The target is mouse small ribosomal subunit protein uS12m.

Target sequence: MATLNQMHRLGPRKEPPKRLGPTEGRPQLKGVVLRTFIRKPKKPNSANRKCCRVRLSTGKEAVCFIPGEGHTLQEHHVVLVEGGRTQDLPGVKLKVVRGKYDCGHVQKKK

Starting minibinder: PSKYERILLRGGLPERLYEVGALILIYVEVILEENADEKEEQRRFLREERERIKEGALRGYRALWEEYGASEEDRDRILDIIFDYFLQ

Every structure and binding outcome here is a computer prediction, and none was measured.

## Trial 1: D37E/A63I

Predicted affinity was lower with D37E/A63I than for the starting design. Neither binder residue, D37 in a loop or A63 in helix 3, had a steady contact with the target, yet the mutant could not be placed with confidence. The contacts do not explain the loss, and the starting design remained the current lead.

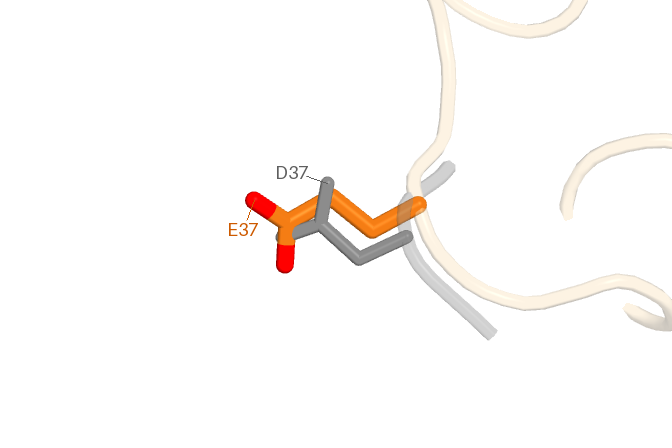
D37E, with the old side chain in gray and the new in orange; target residues are blue in these close-ups, though none is near enough to appear here. The close-ups each come from a single predicted structure, whose polar contacts are dashed; the description keeps to bonds found in a majority of the models.

## Trial 2: E5D/E67I

E5D/E67I came out far behind in the prediction and had no reliable binding pose. E5, in helix 1, had made no steady contact, but E67 in helix 3 had rested against target Y101 and hydrogen-bonded to it. An isoleucine side chain cannot form that bond, which makes E67I the likelier cause.

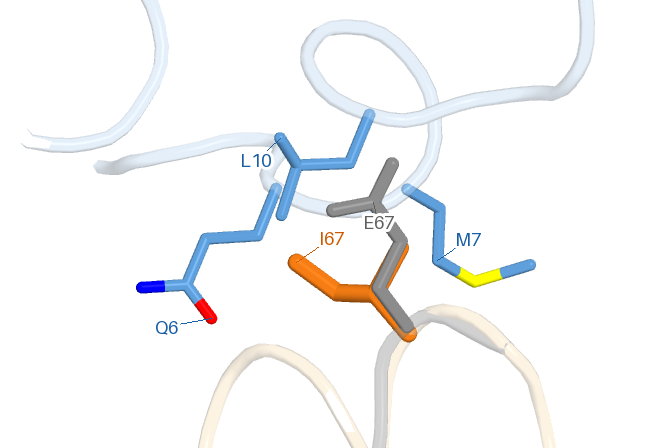
E67I, shown with target Q6, M7 and L10.

## Trial 3: Y4D/V30W

Y4D/V30W was computed to be strongly unfavorable. Binder Y4, in helix 1, had covered target G59, while V30 in helix 2 had touched target H76. Glycine leaves the backbone exposed for an aromatic ring to lie on, a role that suits a short, charged aspartate poorly. Tryptophan may also have been too large for the valine's space. Either could explain why the mutant found no convincing pose.

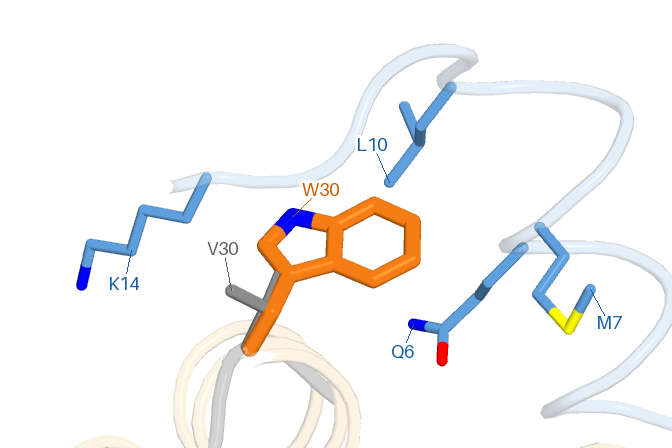
V30W, shown with target Q6, M7, L10 and K14.

## Trial 4: Y4D/L23T

With Y4D/L23T, predicted affinity decreased sharply and the binder's placement became uncertain. Besides removing the ring over target G59, this pair shortened L23, a helix 2 residue that had nestled against target K30, G31 and S57. Threonine is smaller and more polar than leucine and would probably fill that spot less well, although its effect cannot be separated from that of Y4D.

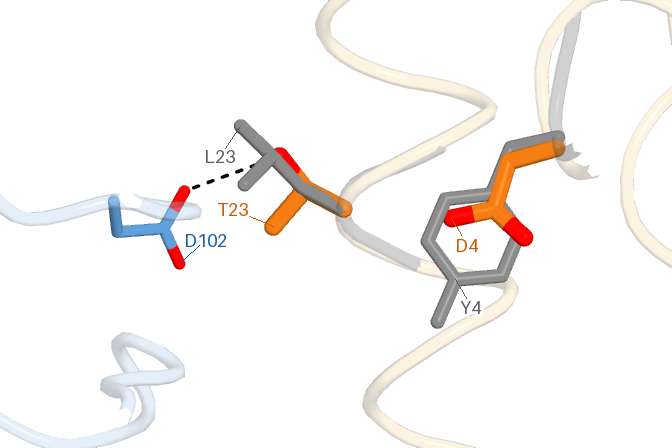
L23T and Y4D, with target D102.

## Trial 5: S2N/V30T

S2N/V30T was predicted to be deleterious. In the binder's N-terminal loop, N2 kept serine's contact with target T58 and added a hydrogen bond to the backbone of target S57. T30 still touched target H76, binder Y27 and I31 reached target V106, and I31 also met H76.

However, binder E33 lost its salt bridge to target R55. One reading is that helix 2 settled differently, and the added contacts did not make up for the lost charge pair.

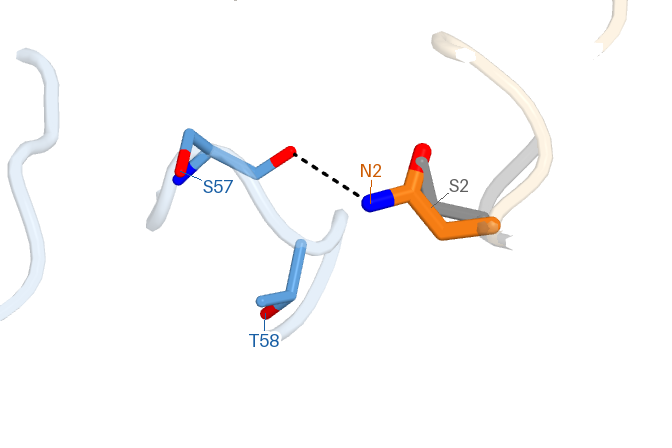
S2N beside target S57 and T58.

## Trial 6: S2Y/Y68W

Predicted affinity was much lower for S2Y/Y68W, and no dependable pose emerged. Binder Y68, in helix 3, had leaned on target K30 and hydrogen-bonded to it. Tryptophan is also aromatic, but it is larger and lacks the hydroxyl. Meanwhile, tyrosine at position 2 put a big ring where a small serine had met target T58, so crowding at either site is plausible.

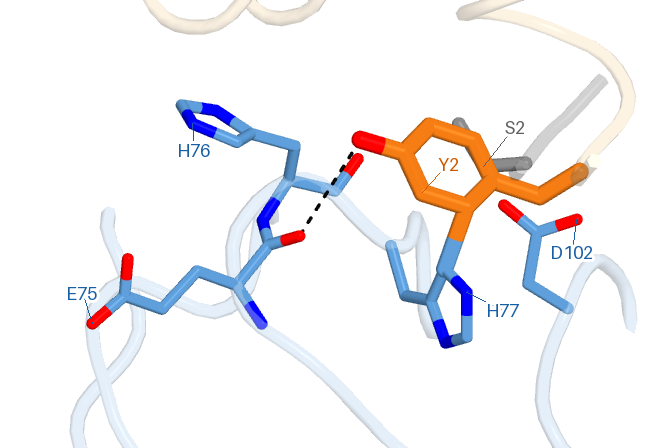
S2Y, shown with target E75, H76, H77 and D102.

## Trial 7: S2N/L9M

S2N/L9M came out ahead in the prediction and became the current lead. As in trial 5, binder N2 stayed against target T58 and gained a hydrogen bond to the backbone of target S57, but this time the E33 salt bridge survived. Position 9, in helix 1, had no steady contact as either leucine or methionine.

Asparagine's amide reaches farther than serine's hydroxyl, and the extra bond is the most visible explanation, though L9M may have contributed. The result also casts suspicion on V30T in trial 5.

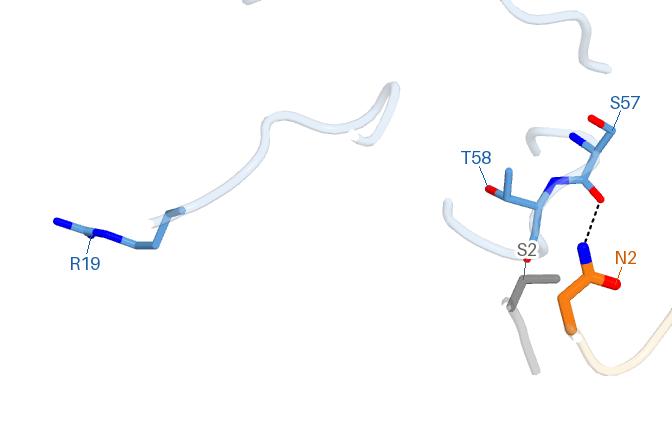
S2N with target R19, S57 and T58.

## Trial 8: E19N/E33S

E19N/E33S was computed to be highly unfavorable relative to the current lead. Both glutamates sat in binder helix 2, where E19 hydrogen-bonded to target S57 and E33 formed a salt bridge with target R55. The replacements are shorter and uncharged. Removing two negative charges from a helix facing the target's K30 and R55 may be why the mutant lacked a well-defined pose.

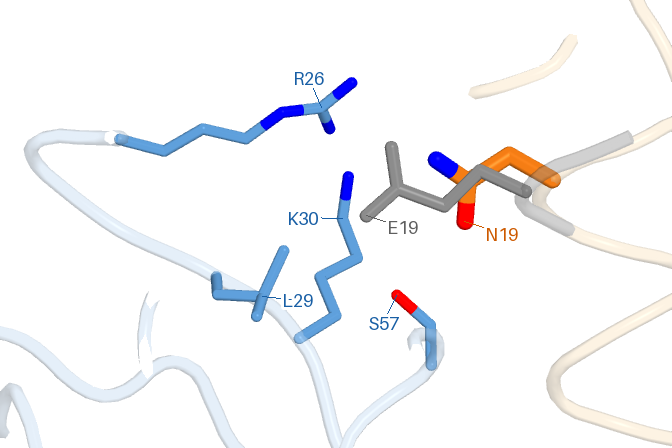
E19N with target R26, L29, K30 and S57.

## Trial 9: Y4D/Y27W

Y4D/Y27W decreased predicted affinity steeply and left the binding mode unresolved. In the current lead, Y4 lay across target S57 and G59, and Y27 in helix 2 met target H76. Tryptophan could in principle also lie against a histidine, but it needs more room. Y4D had now fared badly with three different partners, which suggests, without proving, that the aspartate was itself a problem.

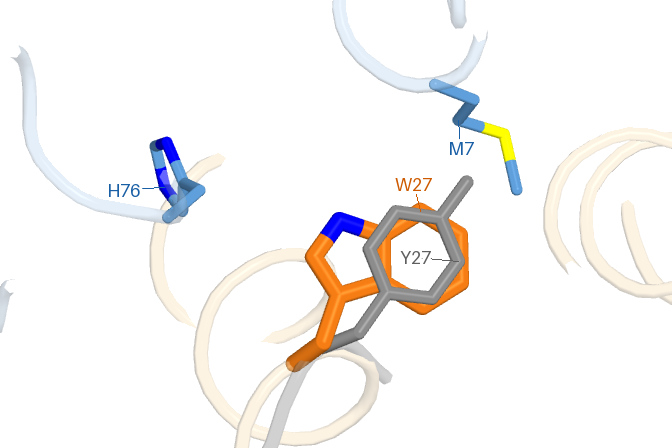
Y27W with target M7 and H76.

## Trial 10: E67Q/Y68G

The helix 3 pair E67Q/Y68G came out behind in the prediction. Q67 preserved both the hydrogen bond and the close fit with target Y101, but being neutral, it could not keep the salt bridge that E67 made with target K30 in the current lead. G68 gave up tyrosine's hydrogen bond to the same lysine, and glycine also tends to loosen helices.

Elsewhere, binder E19 gained a salt bridge to target K30, Y27 bonded to the backbone of target V106, and E34 touched target K108. These apparently did not offset the changes in helix 3.

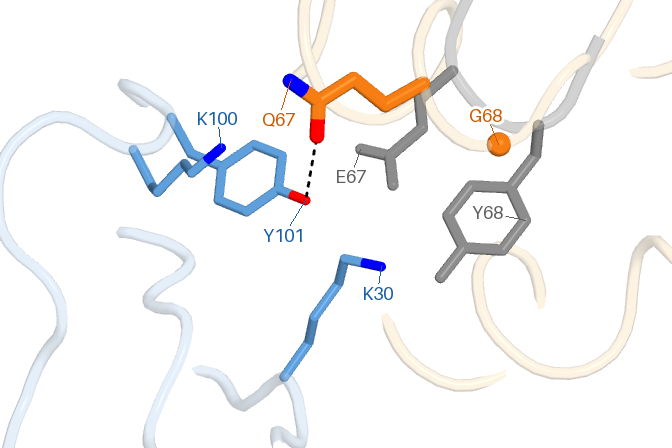
E67Q and Y68G with target K30, K100 and Y101.

## Trial 11: Y4Q/I26F

Y4Q/I26F was predicted to be severely deleterious, with no trustworthy placement on the target. Binder I26, in helix 2, had fitted against target V32 and R55, both on strands. Phenylalanine is hydrophobic too, but its broad, rigid ring may not fit where a branched side chain did. The tyrosine over target S57 and G59 was lost as well, so the blame remains shared.

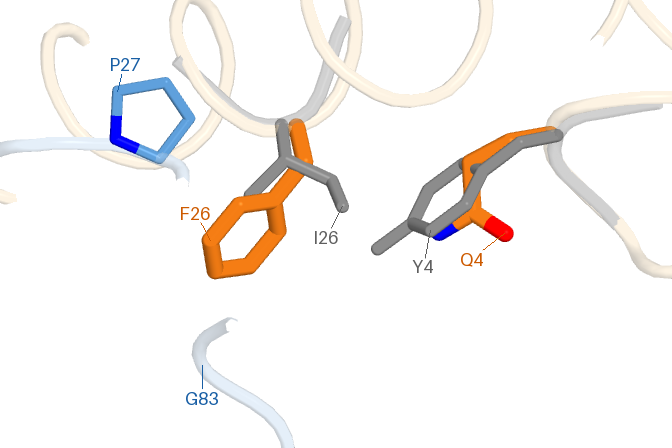
I26F and Y4Q, shown with target P27 and G83.

## Trial 12: V30T/R52E

For V30T/R52E, predicted affinity was far lower. Binder R52, in helix 3, had been close to target K109, so reversing its charge might have been expected to relieve repulsion. Any such benefit was hidden, as the mutant had no credible pose. V30 had contacted target L34 and H76, and swapping one of its methyl groups for a hydroxyl may have been costly beside the leucine. R52E could also have done harm of its own.

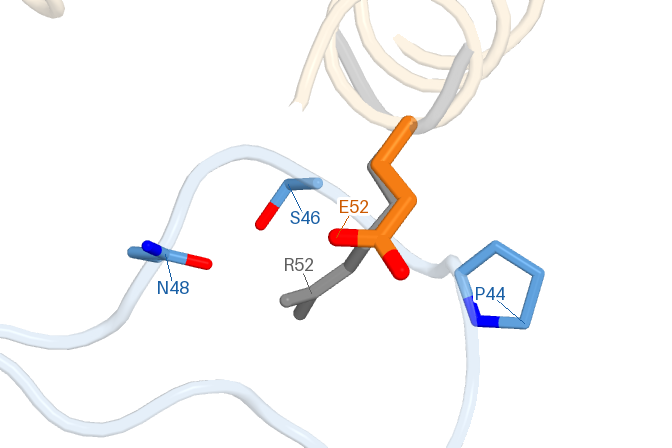
R52E, shown with target P44, S46 and N48.

## Trial 13: I31V/N35Q

Predicted affinity increased with I31V/N35Q, and both helix 2 mutations joined the current lead. I31 had rested against target H76, whereas the smaller valine only grazed it. Position 35 had no steady target contact before or after. Trimming a carbon might have eased the fit near the histidine, and glutamine generally suits a helix better than asparagine, but the contacts alone do not account for the gain.

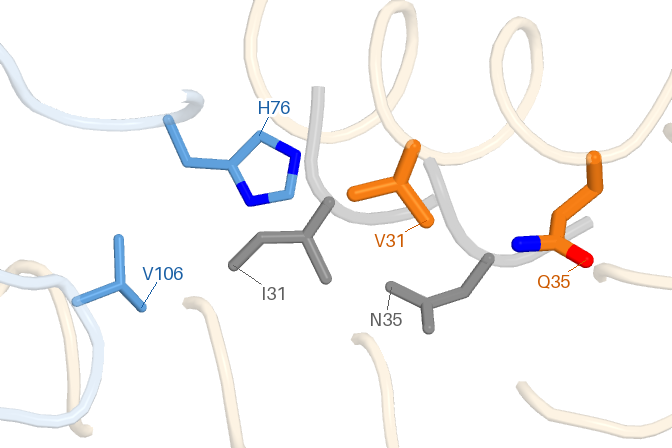
I31V and N35Q with target H76 and V106.

## Trial 14: N2H/E19Y

N2H/E19Y fell far behind the current lead in the prediction, and its pose was doubtful. Binder N2 had supplied the hydrogen bond to the backbone of target S57 and the contact with T58, while E19 by now only brushed target K30 and S57. Histidine may not reproduce asparagine's bonding geometry, and tyrosine at position 19 added bulk while removing a negative charge near the lysine.

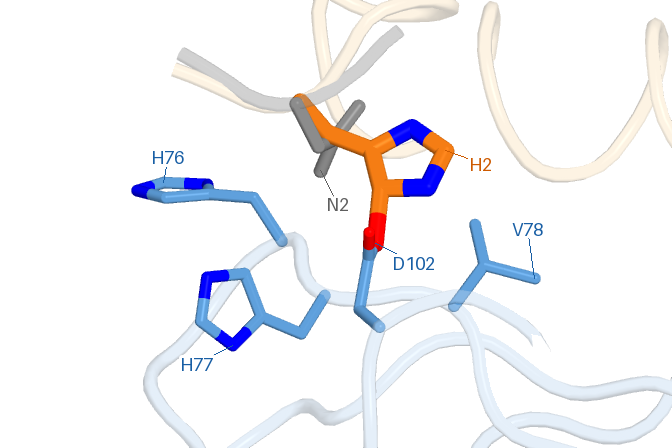
N2H, shown with target H76, H77, V78 and D102.

## Trial 15: Q42R/G56E

Q42R/G56E was computed to be favorable and was carried forward into the current lead. Both positions are in binder helix 3, and neither had a steady target contact before or after, so the reason is not visible at the interface. Replacing a flexible glycine with glutamate may have steadied the helix that presents Y61, L64, E67 and Y68, but neither mutation was tested alone.

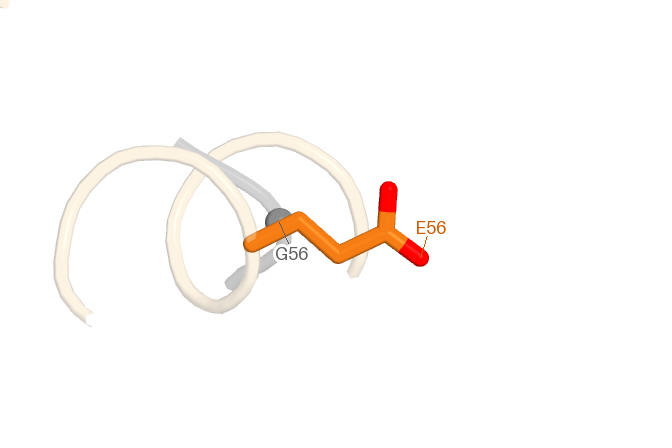
G56E, with no target residue close enough to be drawn.

## Trial 16: I26Q/Y68D

I26Q/Y68D brought a large decrease in predicted affinity, and the binder no longer docked convincingly. Glutamine put a polar amide where isoleucine had met target V32 and R55. Aspartate might seem a good partner for target K30, but it is much shorter than Y68, which had offered that lysine both a hydrogen bond and a surface to lie against. Lost nonpolar contact at both sites is a reasonable explanation.

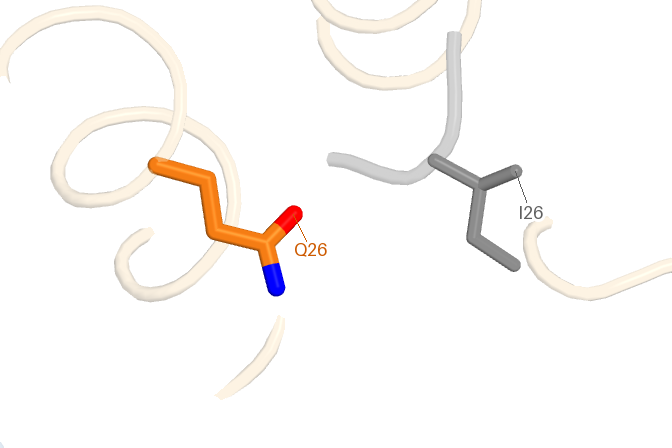
I26Q, with no target residue within drawing range.

## Trial 17: I26F/E67W

I26F/E67W was predicted to be strongly deleterious and gave no clear binding mode. Phenylalanine again replaced the isoleucine facing target V32 and R55. Tryptophan removed the carboxylate through which binder E67 had engaged both target K30 and Y101. An aromatic ring could conceivably stack on that tyrosine, but it cannot replace a salt bridge.

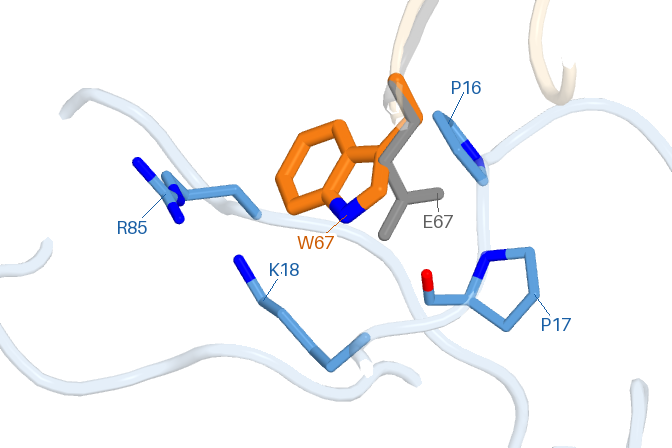
E67W, shown with target P16, P17, K18 and R85.

## Trial 18: V30T/Y61L

Predicted affinity was much lower after V30T/Y61L, and the modelled pose was unreliable. Y61, in binder helix 3, had hydrogen-bonded to the backbone of target H76 while pressing against target V78. Leucine retains hydrophobic character but has no hydroxyl for that bond. V30T again added polarity where valine had touched target L34, and may have compounded the loss.

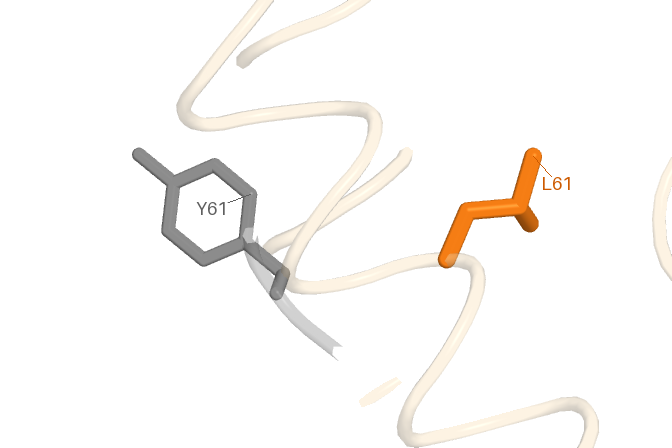
Y61L, with no target residue near enough to show.

## Trial 19: Y27Q/E29W

Y27Q/E29W was computed to be very unfavorable. In helix 2, Y27 had lain against target H76, and E29 had joined E33 in pairing with target R55. The mutations removed a ring from the first site and a charge from the second, and either could account for the mutant's failure to find a settled position.

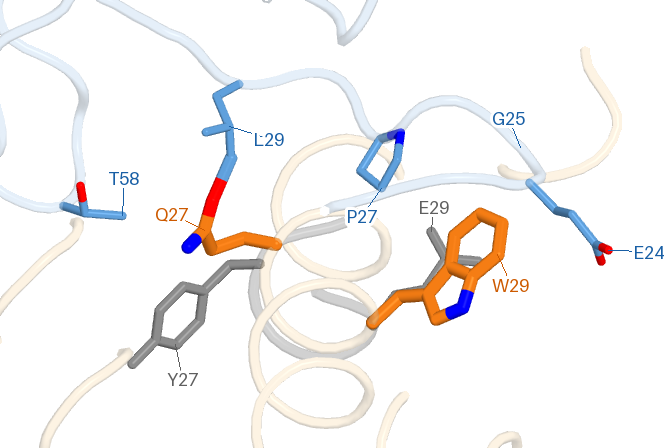
E29W and Y27Q, shown with target E24, G25, P27, L29 and T58.

## The resulting design

The best design came from trial 15 and carried S2N/L9M/I31V/N35Q/Q42R/G56E. It came out far ahead of the starting design in the prediction, with moderate confidence in its modelled interface.

Final sequence: PNKYERILMRGGLPERLYEVGALILIYVEVVLEEQADEKEERRRFLREERERIKEEALRGYRALWEEYGASEEDRDRILDIIFDYFLQ

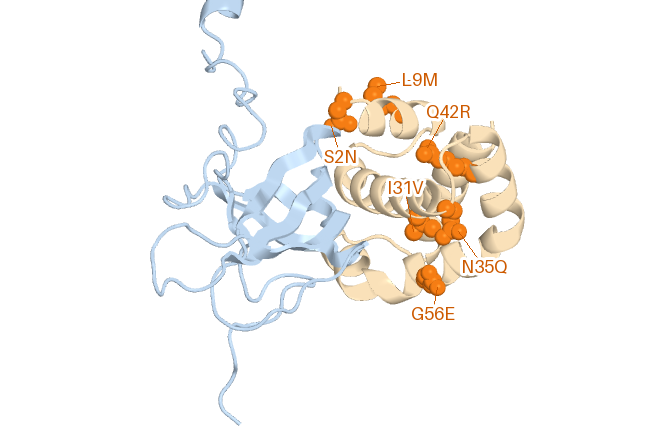
The whole final complex, with the target in pale blue, the binder in pale orange and the side chains that differ from the start as orange spheres.

## What this target wants from a binder

The predictions favor nonpolar side chains on helix 2 against the target's strands: L23 on target K30, G31 and S57, I26 on target V32 and R55, and V30 on target L34. Alongside these, they favor acidic residues at binder positions 29 and 33 to pair with target R55, with Y27 and E34 meeting target H76.

On helix 3, the favored residues mostly combine surface contact with polar bonds. Y61 engages target V78 and the backbone of H76, L64 covers target V78 and Y101, E67 links target K30 and Y101, and Y68 also holds K30. Near the N-terminus, the predictions favor tyrosine at position 4 over target G59 and asparagine at position 2 to reach the backbone of target S57.

They argue against adding bulky rings at existing contacts, making the nonpolar positions polar, and removing the interface tyrosines or salt-bridging glutamates. Because mutations came in pairs, these individual preferences are inferences. Every predicted gain left the main contact residues in place and changed only the edge of the interface or positions outside it.